The starting design is an 80-residue minibinder that lays its second and third helices against a bacterial polymerase beta nucleotidyltransferase domain-containing protein.

Target sequence: MSASSREILAELKALLAHRFGEEVQQVMLFGSQSQGTATEDFDYDILVVLQHEYDWRKEKQIINACYHLDLKYDILTDVKVISLNELHSPKGQQPYIVNALQKGMSV

Starting binder: QAIKKFKKMFKKMLKNDGVTPFDFDDWFERMVEEAQKKKKNGEGGDKEMNEMGKTMYEIMKQFRKRYIKKRKKRRKLKKN

The two are predicted to dock like this:
Amino acid sequence: MSASSREILAELKALLAHRFGEEVQQVMLFGSQSQGTATEDFDYDILVVLQHEYDWRKEKQIINACYHLDLKYDILTDVKVISLNELHSPKGQQPYIVNALQKGMSV
Amino acid sequence: QAIKKFKKMFKKMLKNDGVTPFDFDDWFERMVEEAQKKKKNGEGGDKEMNEMGKTMYEIMKQFRKRYIKKRKKRRKLKKN
């Protein structure tokens, strides 16, 4: 992961913490960017772990926050959202969730 | 029918280079307000609201991806 990518992701984490506080429990980078195989045009696969259950409105709010950085830096973040409760359910066993938790990097 | 209407509008927005993600977001918020009015009048249920929200979210995501890619392409052409 490049130094500029690290700075962008740190800004993303700070933005989410500022806007959503403790509701955002964890932010993970996964996929090709976490594995060091990405080029500058690859998407940033982001997993956001929320403390509470959420609906599509909350998910939209989180993605809207990330989109401001997409526009600022001309990057593409592909944001997935899951709650702590969902992590302990069958939904938490989906391959991309397991991959993010095992091979991803905390932002 | 509301979902078909949204998909048709999305296709028109994708072809119009002058439409920004903020224009789309404003349109999306107005559609949510209309859906909420219909639920208040008993015309829509929770299942219908959830399905529409998911559809609108996916459309928004696709539009944003295309907009960023187009913006990157325009910036590369300007450098030449």

Helix 2 covers target Trp56 and Lys60, while helix 3 runs past target Ile63, Tyr67 and Leu76 toward acidic loops. All structures and binding effects here come from computation, not measurement. Residues belong to the binder unless labelled as the target's.

## Met60Lys and Arg64Met

In helix 3, Met60 rests against target Lys60, and Arg64 hydrogen-bonds to target Asn64 while lying on target Tyr67. Where these mutations are made, predicted affinity is roughly preserved, and the starting design remains the incumbent, the best so far. No reliable pose emerges to explain the tolerance.

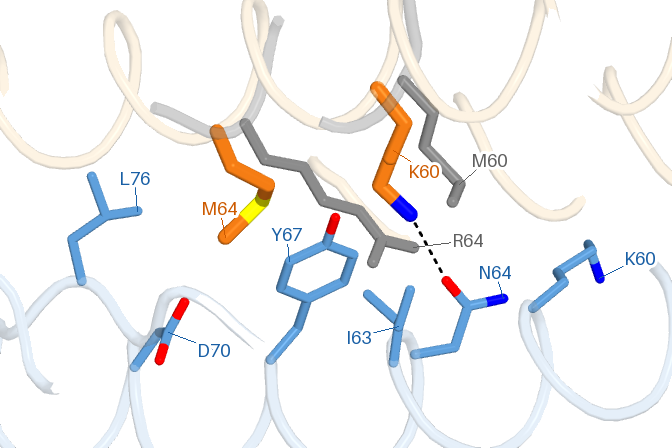
Arg64Met and Met60Lys near target Lys60, Asn64 and Tyr67, with old side chains gray, new ones orange and target residues blue. Dashes in these pictures mark polar contacts in a single prediction; the description keeps to bonds found in a majority of the models.

## Asp25Glu, Ile68Arg and Arg71Met

Asp25 pairs with target Lys60, Ile68 sits among target Tyr67, Asp70, Leu71 and Leu76, and Arg71 engages target Leu71 and Asp74. With these mutations in place, the binder is predicted to underperform the incumbent. Its placement is uncertain, but methionine cannot keep Arg71's salt bridge, which may contribute.

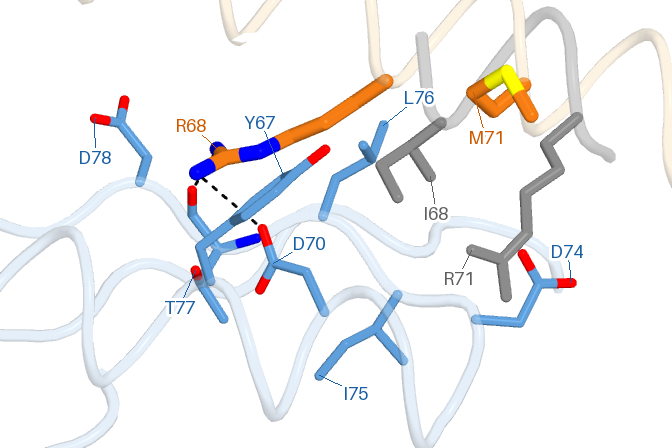
Ile68Arg and Arg71Met near target Tyr67, Asp70 and Asp74.

## Ile68Val and Arg71Ser

This mutant shortens both helix 3 residues that contact target Leu71. Its computed affinity declines. There is no dependable pose, though smaller side chains plausibly leave that patch less covered.

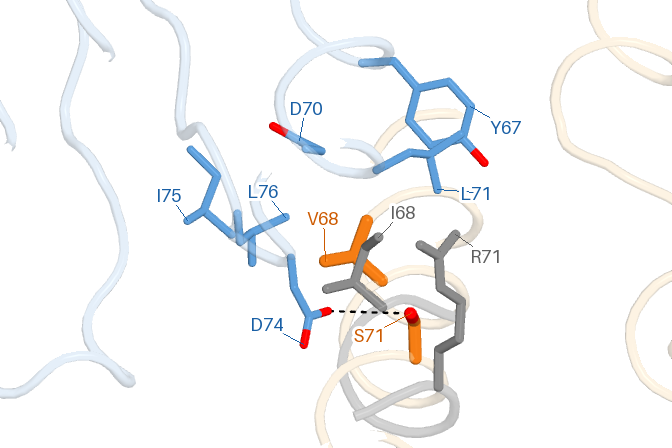
Ile68Val and Arg71Ser beside target Leu71, Asp74 and Leu76.

## Phe28Tyr, Arg64Lys and Ile68Lys

Phe28 in helix 2 touches target Trp56 and Lys60, while Arg64 and Ile68 share target Tyr67. Introduced together, these mutations are a predicted setback for binding. Poorer packing around target Tyr67 is one possible cause, but the geometry is unresolved.

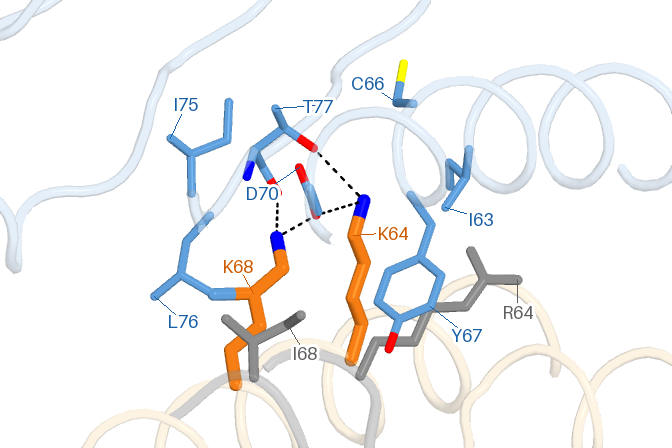
Ile68Lys and Arg64Lys around target Ile63, Tyr67 and Leu76.

## Val32Gly, Lys61Asn and Lys76Pro

Val32 contacts target Trp56, Lys61 has no steady partner, and Lys76 grazes target Asp41. If these mutations are made, binding is expected to be poorer. No clear pose results; glycine and proline may destabilize the helices they enter.

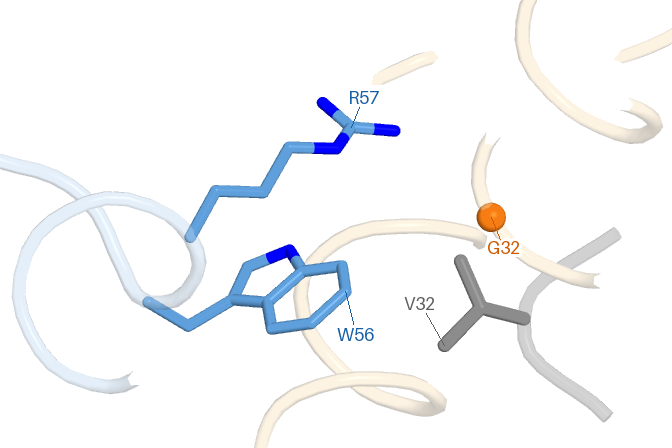
Val32Gly near target Trp56 and Arg57.

## Asn50Val and Arg64Thr

Asn50, early in helix 3, brushes target Trp56, and Arg64 spans target Asn64 and Tyr67. The pair leaves the design a weaker binder in the prediction. The new contacts are unknown, but both replacements are short and beta-branched, which tends to suit helices poorly.

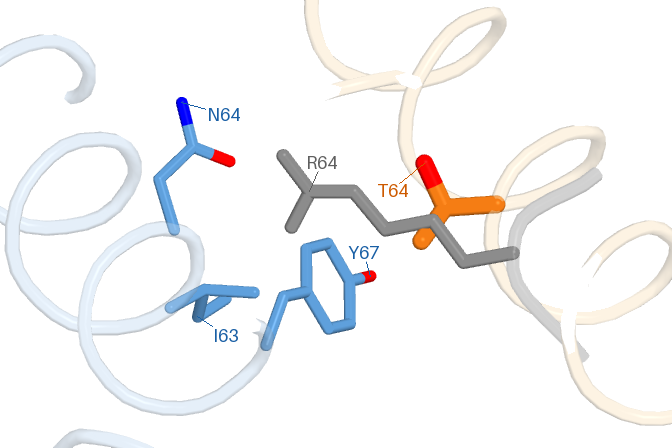
Arg64Thr beside target Ile63, Asn64 and Tyr67.

## Tyr57Trp and Lys72Leu

In helix 3, Tyr57 leans on target Ile63, while Lys72 pairs with target Asp41 and touches target Asp74. Where both mutations are made, predicted affinity climbs, and this mutant becomes the incumbent.

Trp57 spreads across target Trp56, Lys60 and Ile63 and hydrogen-bonds to target Glu59. An indole seems well suited here, offering a broad nonpolar face and an NH donor. Leu72 gives up the salt bridge but stays against target Asp74. Elsewhere, Lys61 now pairs with target Glu59 and Asn50 hydrogen-bonds to target Trp56, although Glu58 approaches the like charge of target Glu59. Neither mutation can be credited alone.

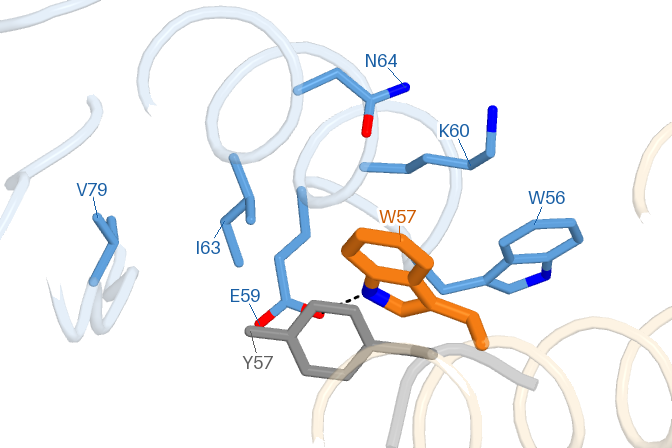
Tyr57Trp among target Trp56, Glu59, Lys60 and Ile63.

## Val32Phe, Lys65Phe and Ile68Arg

In the new incumbent, Val32 has no steady contact, and Ile68 touches target Tyr67 and Leu76. Lys65 lies on target Leu76 and pairs with target Asp78, but sits close to target Lys80. With these mutations in place, the binder is predicted to outperform the incumbent, and all three carry forward.

Phe32 reaches target Trp56, and Phe65 covers target Leu76 and Asp78 without the charge repulsion. Arg68 rests on target Tyr67 and hydrogen-bonds to the backbone of target Asp70 and Ile75. Leu72 gains target Phe42, Ile75 and Leu76, while Arg71 loses its contacts. Ile68Arg also appears in an earlier losing mutant, so its value may depend on its neighbours.

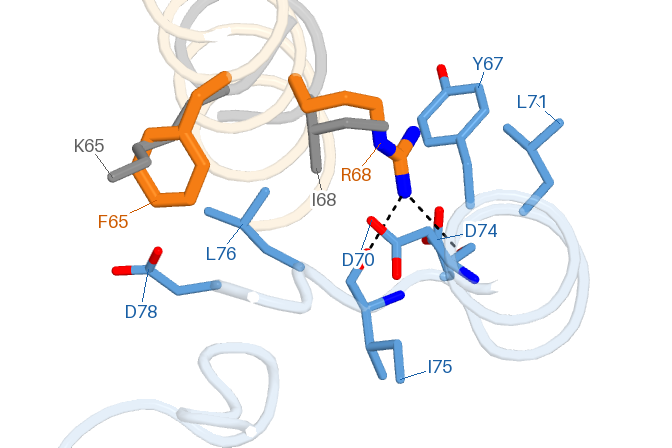
Ile68Arg and Lys65Phe near target Asp70, Ile75, Leu76 and Asp78.

## Trp27Val and Phe28Tyr

In helix 2, Trp27 makes no lasting target contact, and Phe28 lies against target Trp56 and Lys60. For this mutant, computed affinity improves, and both mutations are kept. Val27 stays off the target, Tyr28 touches only target Lys60, and Asp25 and Phe32 lose interactions. The contacts do not explain the gain.

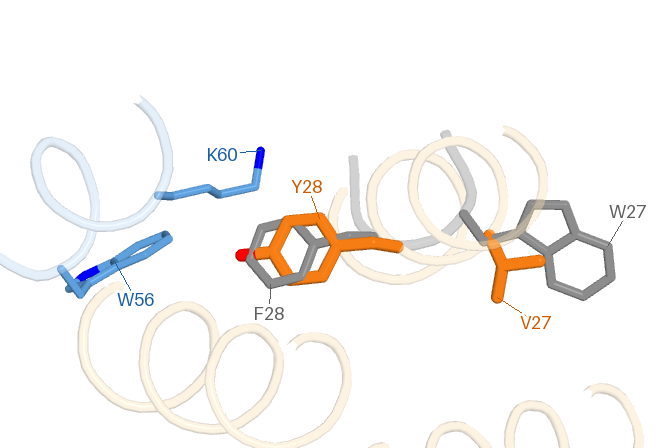
Phe28Tyr and Trp27Val with target Trp56 and Lys60.

## Lys61Leu, Arg64Phe and Lys76Leu

Lys61 pairs with target Glu59, Arg64 holds target Asn64 and Tyr67, and Lys76 pairs with target Glu40 and Asp41. Introduced together, these mutations are a large setback for predicted binding. No trustworthy pose remains, but stripping three positive charges from a helix facing acidic residues is a likely cause.

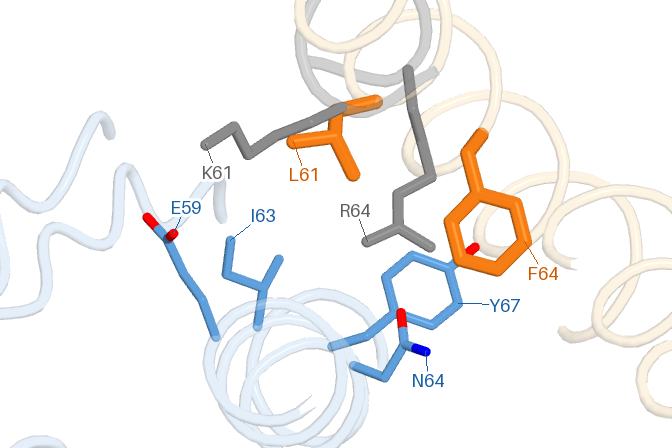
Arg64Phe and Lys61Leu near target Glu59, Asn64 and Tyr67.

## Phe22Trp and Arg64Ile

Phe22 in helix 2 touches target Leu71, and Arg64 still holds target Asn64 and Tyr67. If these mutations are made, binding is expected to be far poorer. Trp22 adds contacts with target Asn64, Tyr67 and His68, but Ile64 has no steady partner. Tyr28 leaves target Lys60, and Arg68 loses its hydrogen bond to target Asp70. The binder appears to shift, with the new packing failing to repay those losses.

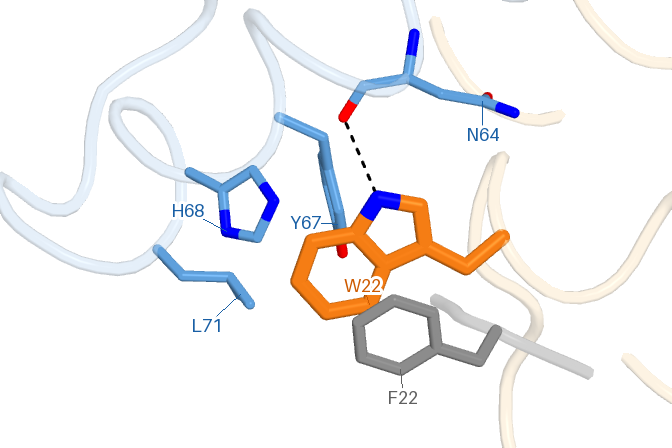
Phe22Trp near target Asn64, Tyr67, His68 and Leu71, with the old binder laid onto the new pose.

## Asp25Asn and Lys73Glu

Both positions are now peripheral: Asp25 grazes target Asn64, and Lys73 skims target Glu40 and Phe42. The pair leaves the design a stronger predicted binder and the new incumbent. Asn25 and Glu73 only brush target Asn64 and Phe42 respectively, so the contacts offer no clear reason.

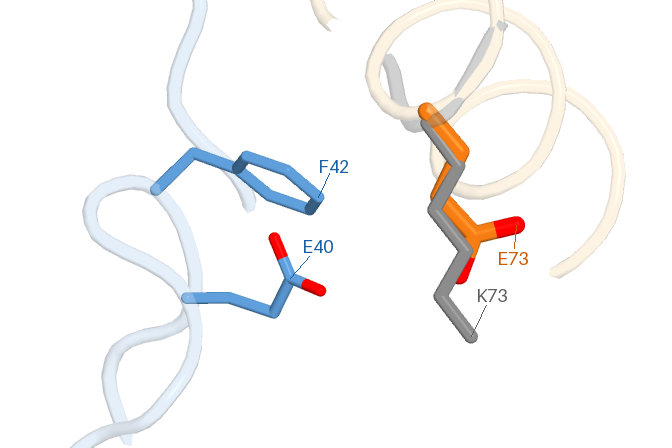
Lys73Glu near target Glu40 and Phe42.

## Met13Leu, Gly45Pro and Asn50Asp

Met13 in helix 1 and Gly45 in a loop lack steady target contacts, while Asn50 hydrogen-bonds to target Trp56. Where these mutations are made, predicted affinity drops sharply. Asp50 keeps that bond and adds a salt bridge to target Arg57, so the damage may lie within the binder's fold, perhaps from proline restricting the loop.

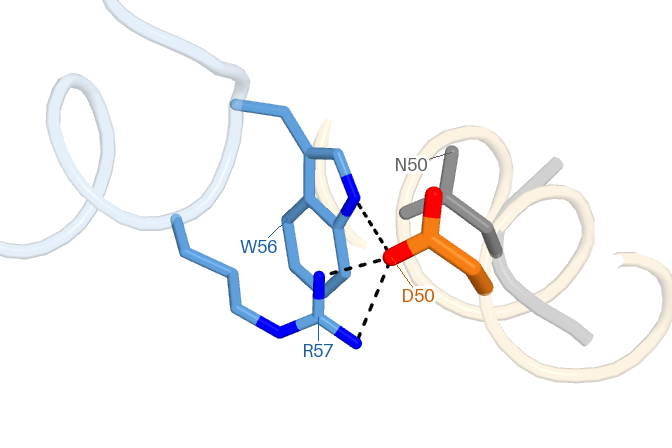
Asn50Asp beside target Trp56 and Arg57.

## Gly53Lys and Lys61Gln

In helix 3, Gly53 just meets target Trp56, and Lys61 pairs with target Glu59. With these mutations in place, the binder is predicted to fall far below the incumbent. Lacking a reliable pose, one can only suspect crowding at position 53, loss of the salt bridge, or both.

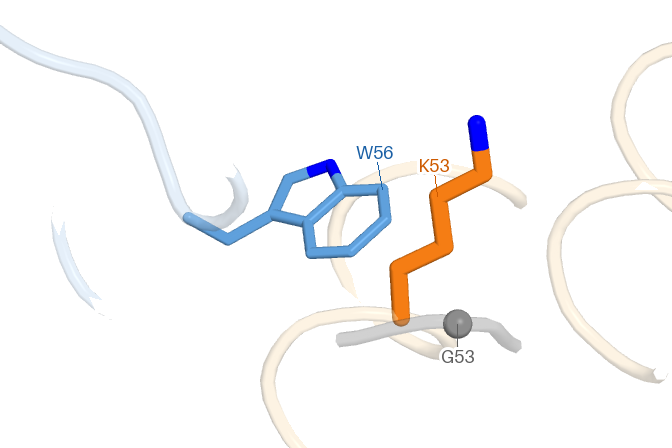
Gly53Lys next to target Trp56.

## Tyr28Phe and Glu29Asp

Tyr28 lies against target Lys60, and Glu29 forms a salt bridge with it. For this mutant, computed affinity declines. Phe28 and Phe32 regain target Trp56, but the shorter Asp29 scarcely reaches target Lys60. The lost charge pair may outweigh the added packing.

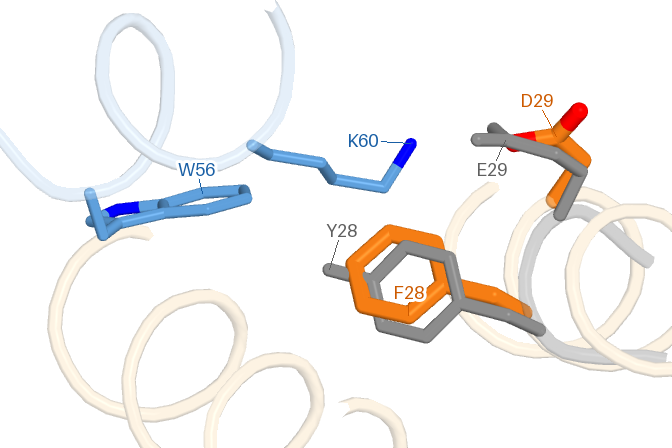
Tyr28Phe and Glu29Asp with target Trp56 and Lys60.

## Asp46Glu, Asn50Asp and Lys76Arg

Asp46 has no steady partner, Asn50 bonds to target Trp56, and Lys76 pairs with target Glu40. Introduced together, these mutations are about neutral for predicted binding, so the incumbent stays. Asp50 again pairs with target Arg57, and Arg76 keeps the salt bridge while bonding to the backbone of target Thr39. These probably exposed contacts may add little in competition with water. The result also suggests that Asn50Asp alone does not explain the earlier sharp drop.

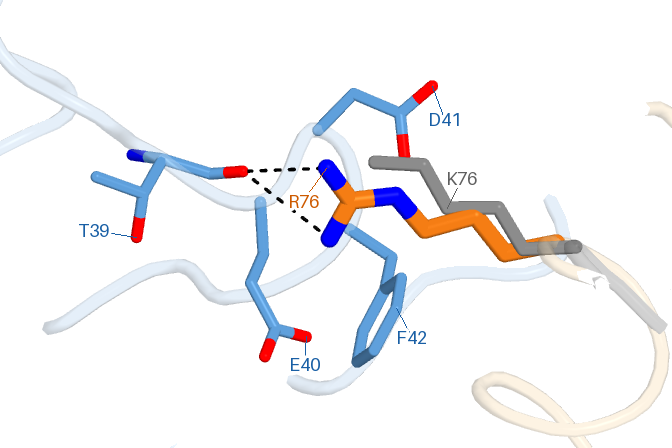
Lys76Arg near target Thr39 and Glu40.

## Lys54Glu and Lys76Arg

Toward opposite ends of helix 3, Lys54 rests on target Trp56 and Lys76 pairs with target Glu40. If both mutations are made, binding is expected to be poorer. Glu54 keeps its contact, Arg76 trades the salt bridge for target Phe42, and Phe22 leaves target Leu71. Since the previous mutant tolerates Arg76, the charge reversal at 54 is the likelier cause, though it is not tested alone.

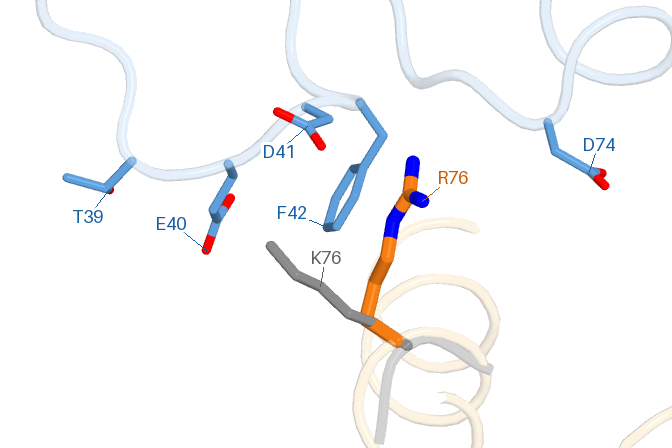
Lys76Arg near target Glu40, Phe42 and Asp74.

## The overall best and what the target wants

The best design comes from the Asp25Asn and Lys73Glu step and also carries Trp27Val, Phe28Tyr, Val32Phe, Tyr57Trp, Lys65Phe, Ile68Arg and Lys72Leu. It is predicted to bind far better than the start, with a confidently modelled interface.

Final binder: QAIKKFKKMFKKMLKNDGVTPFDFNDVYERMFEEAQKKKKNGEGGDKEMNEMGKTMWEIMKQFRFRYRKKRLERRKLKKN

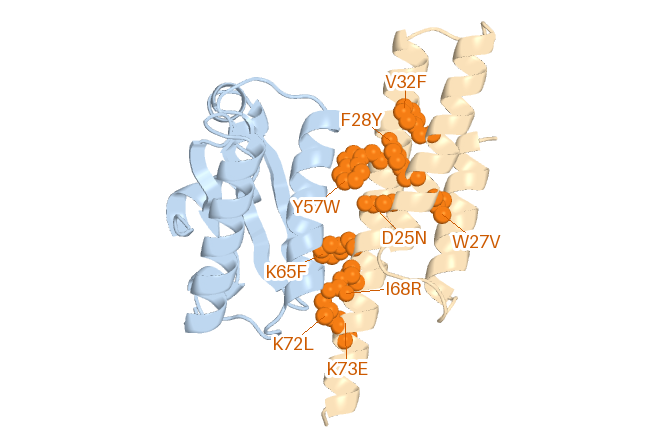
The final complex, with the target pale blue, the binder pale orange and side chains that differ from the start as orange spheres.

The predictions favor an interface carried mainly by helix 3, though every mutation here is judged in combination. That helix offers large nonpolar side chains: Trp57 over target Trp56, Lys60 and Ile63, and Phe65 and Leu72 around target Leu76. Arg64 and Arg68 combine packing against target Tyr67 with hydrogen bonds. Positive charges at 61, 69, 75 and 76 meet target Glu59, Asp43, Asp74 and Glu40 respectively. From helix 2, Phe22 covers target Leu71, while Tyr28 and the long acidic side chain of Glu29 hold target Lys60.

The predictions disfavor combinations that strip several of those charges, shorten Glu29, add bulk at 22 or 53, or introduce proline or a helical glycine. They also favor keeping Arg64, since no mutant replacing it comes out ahead, and only the one with methionine holds level.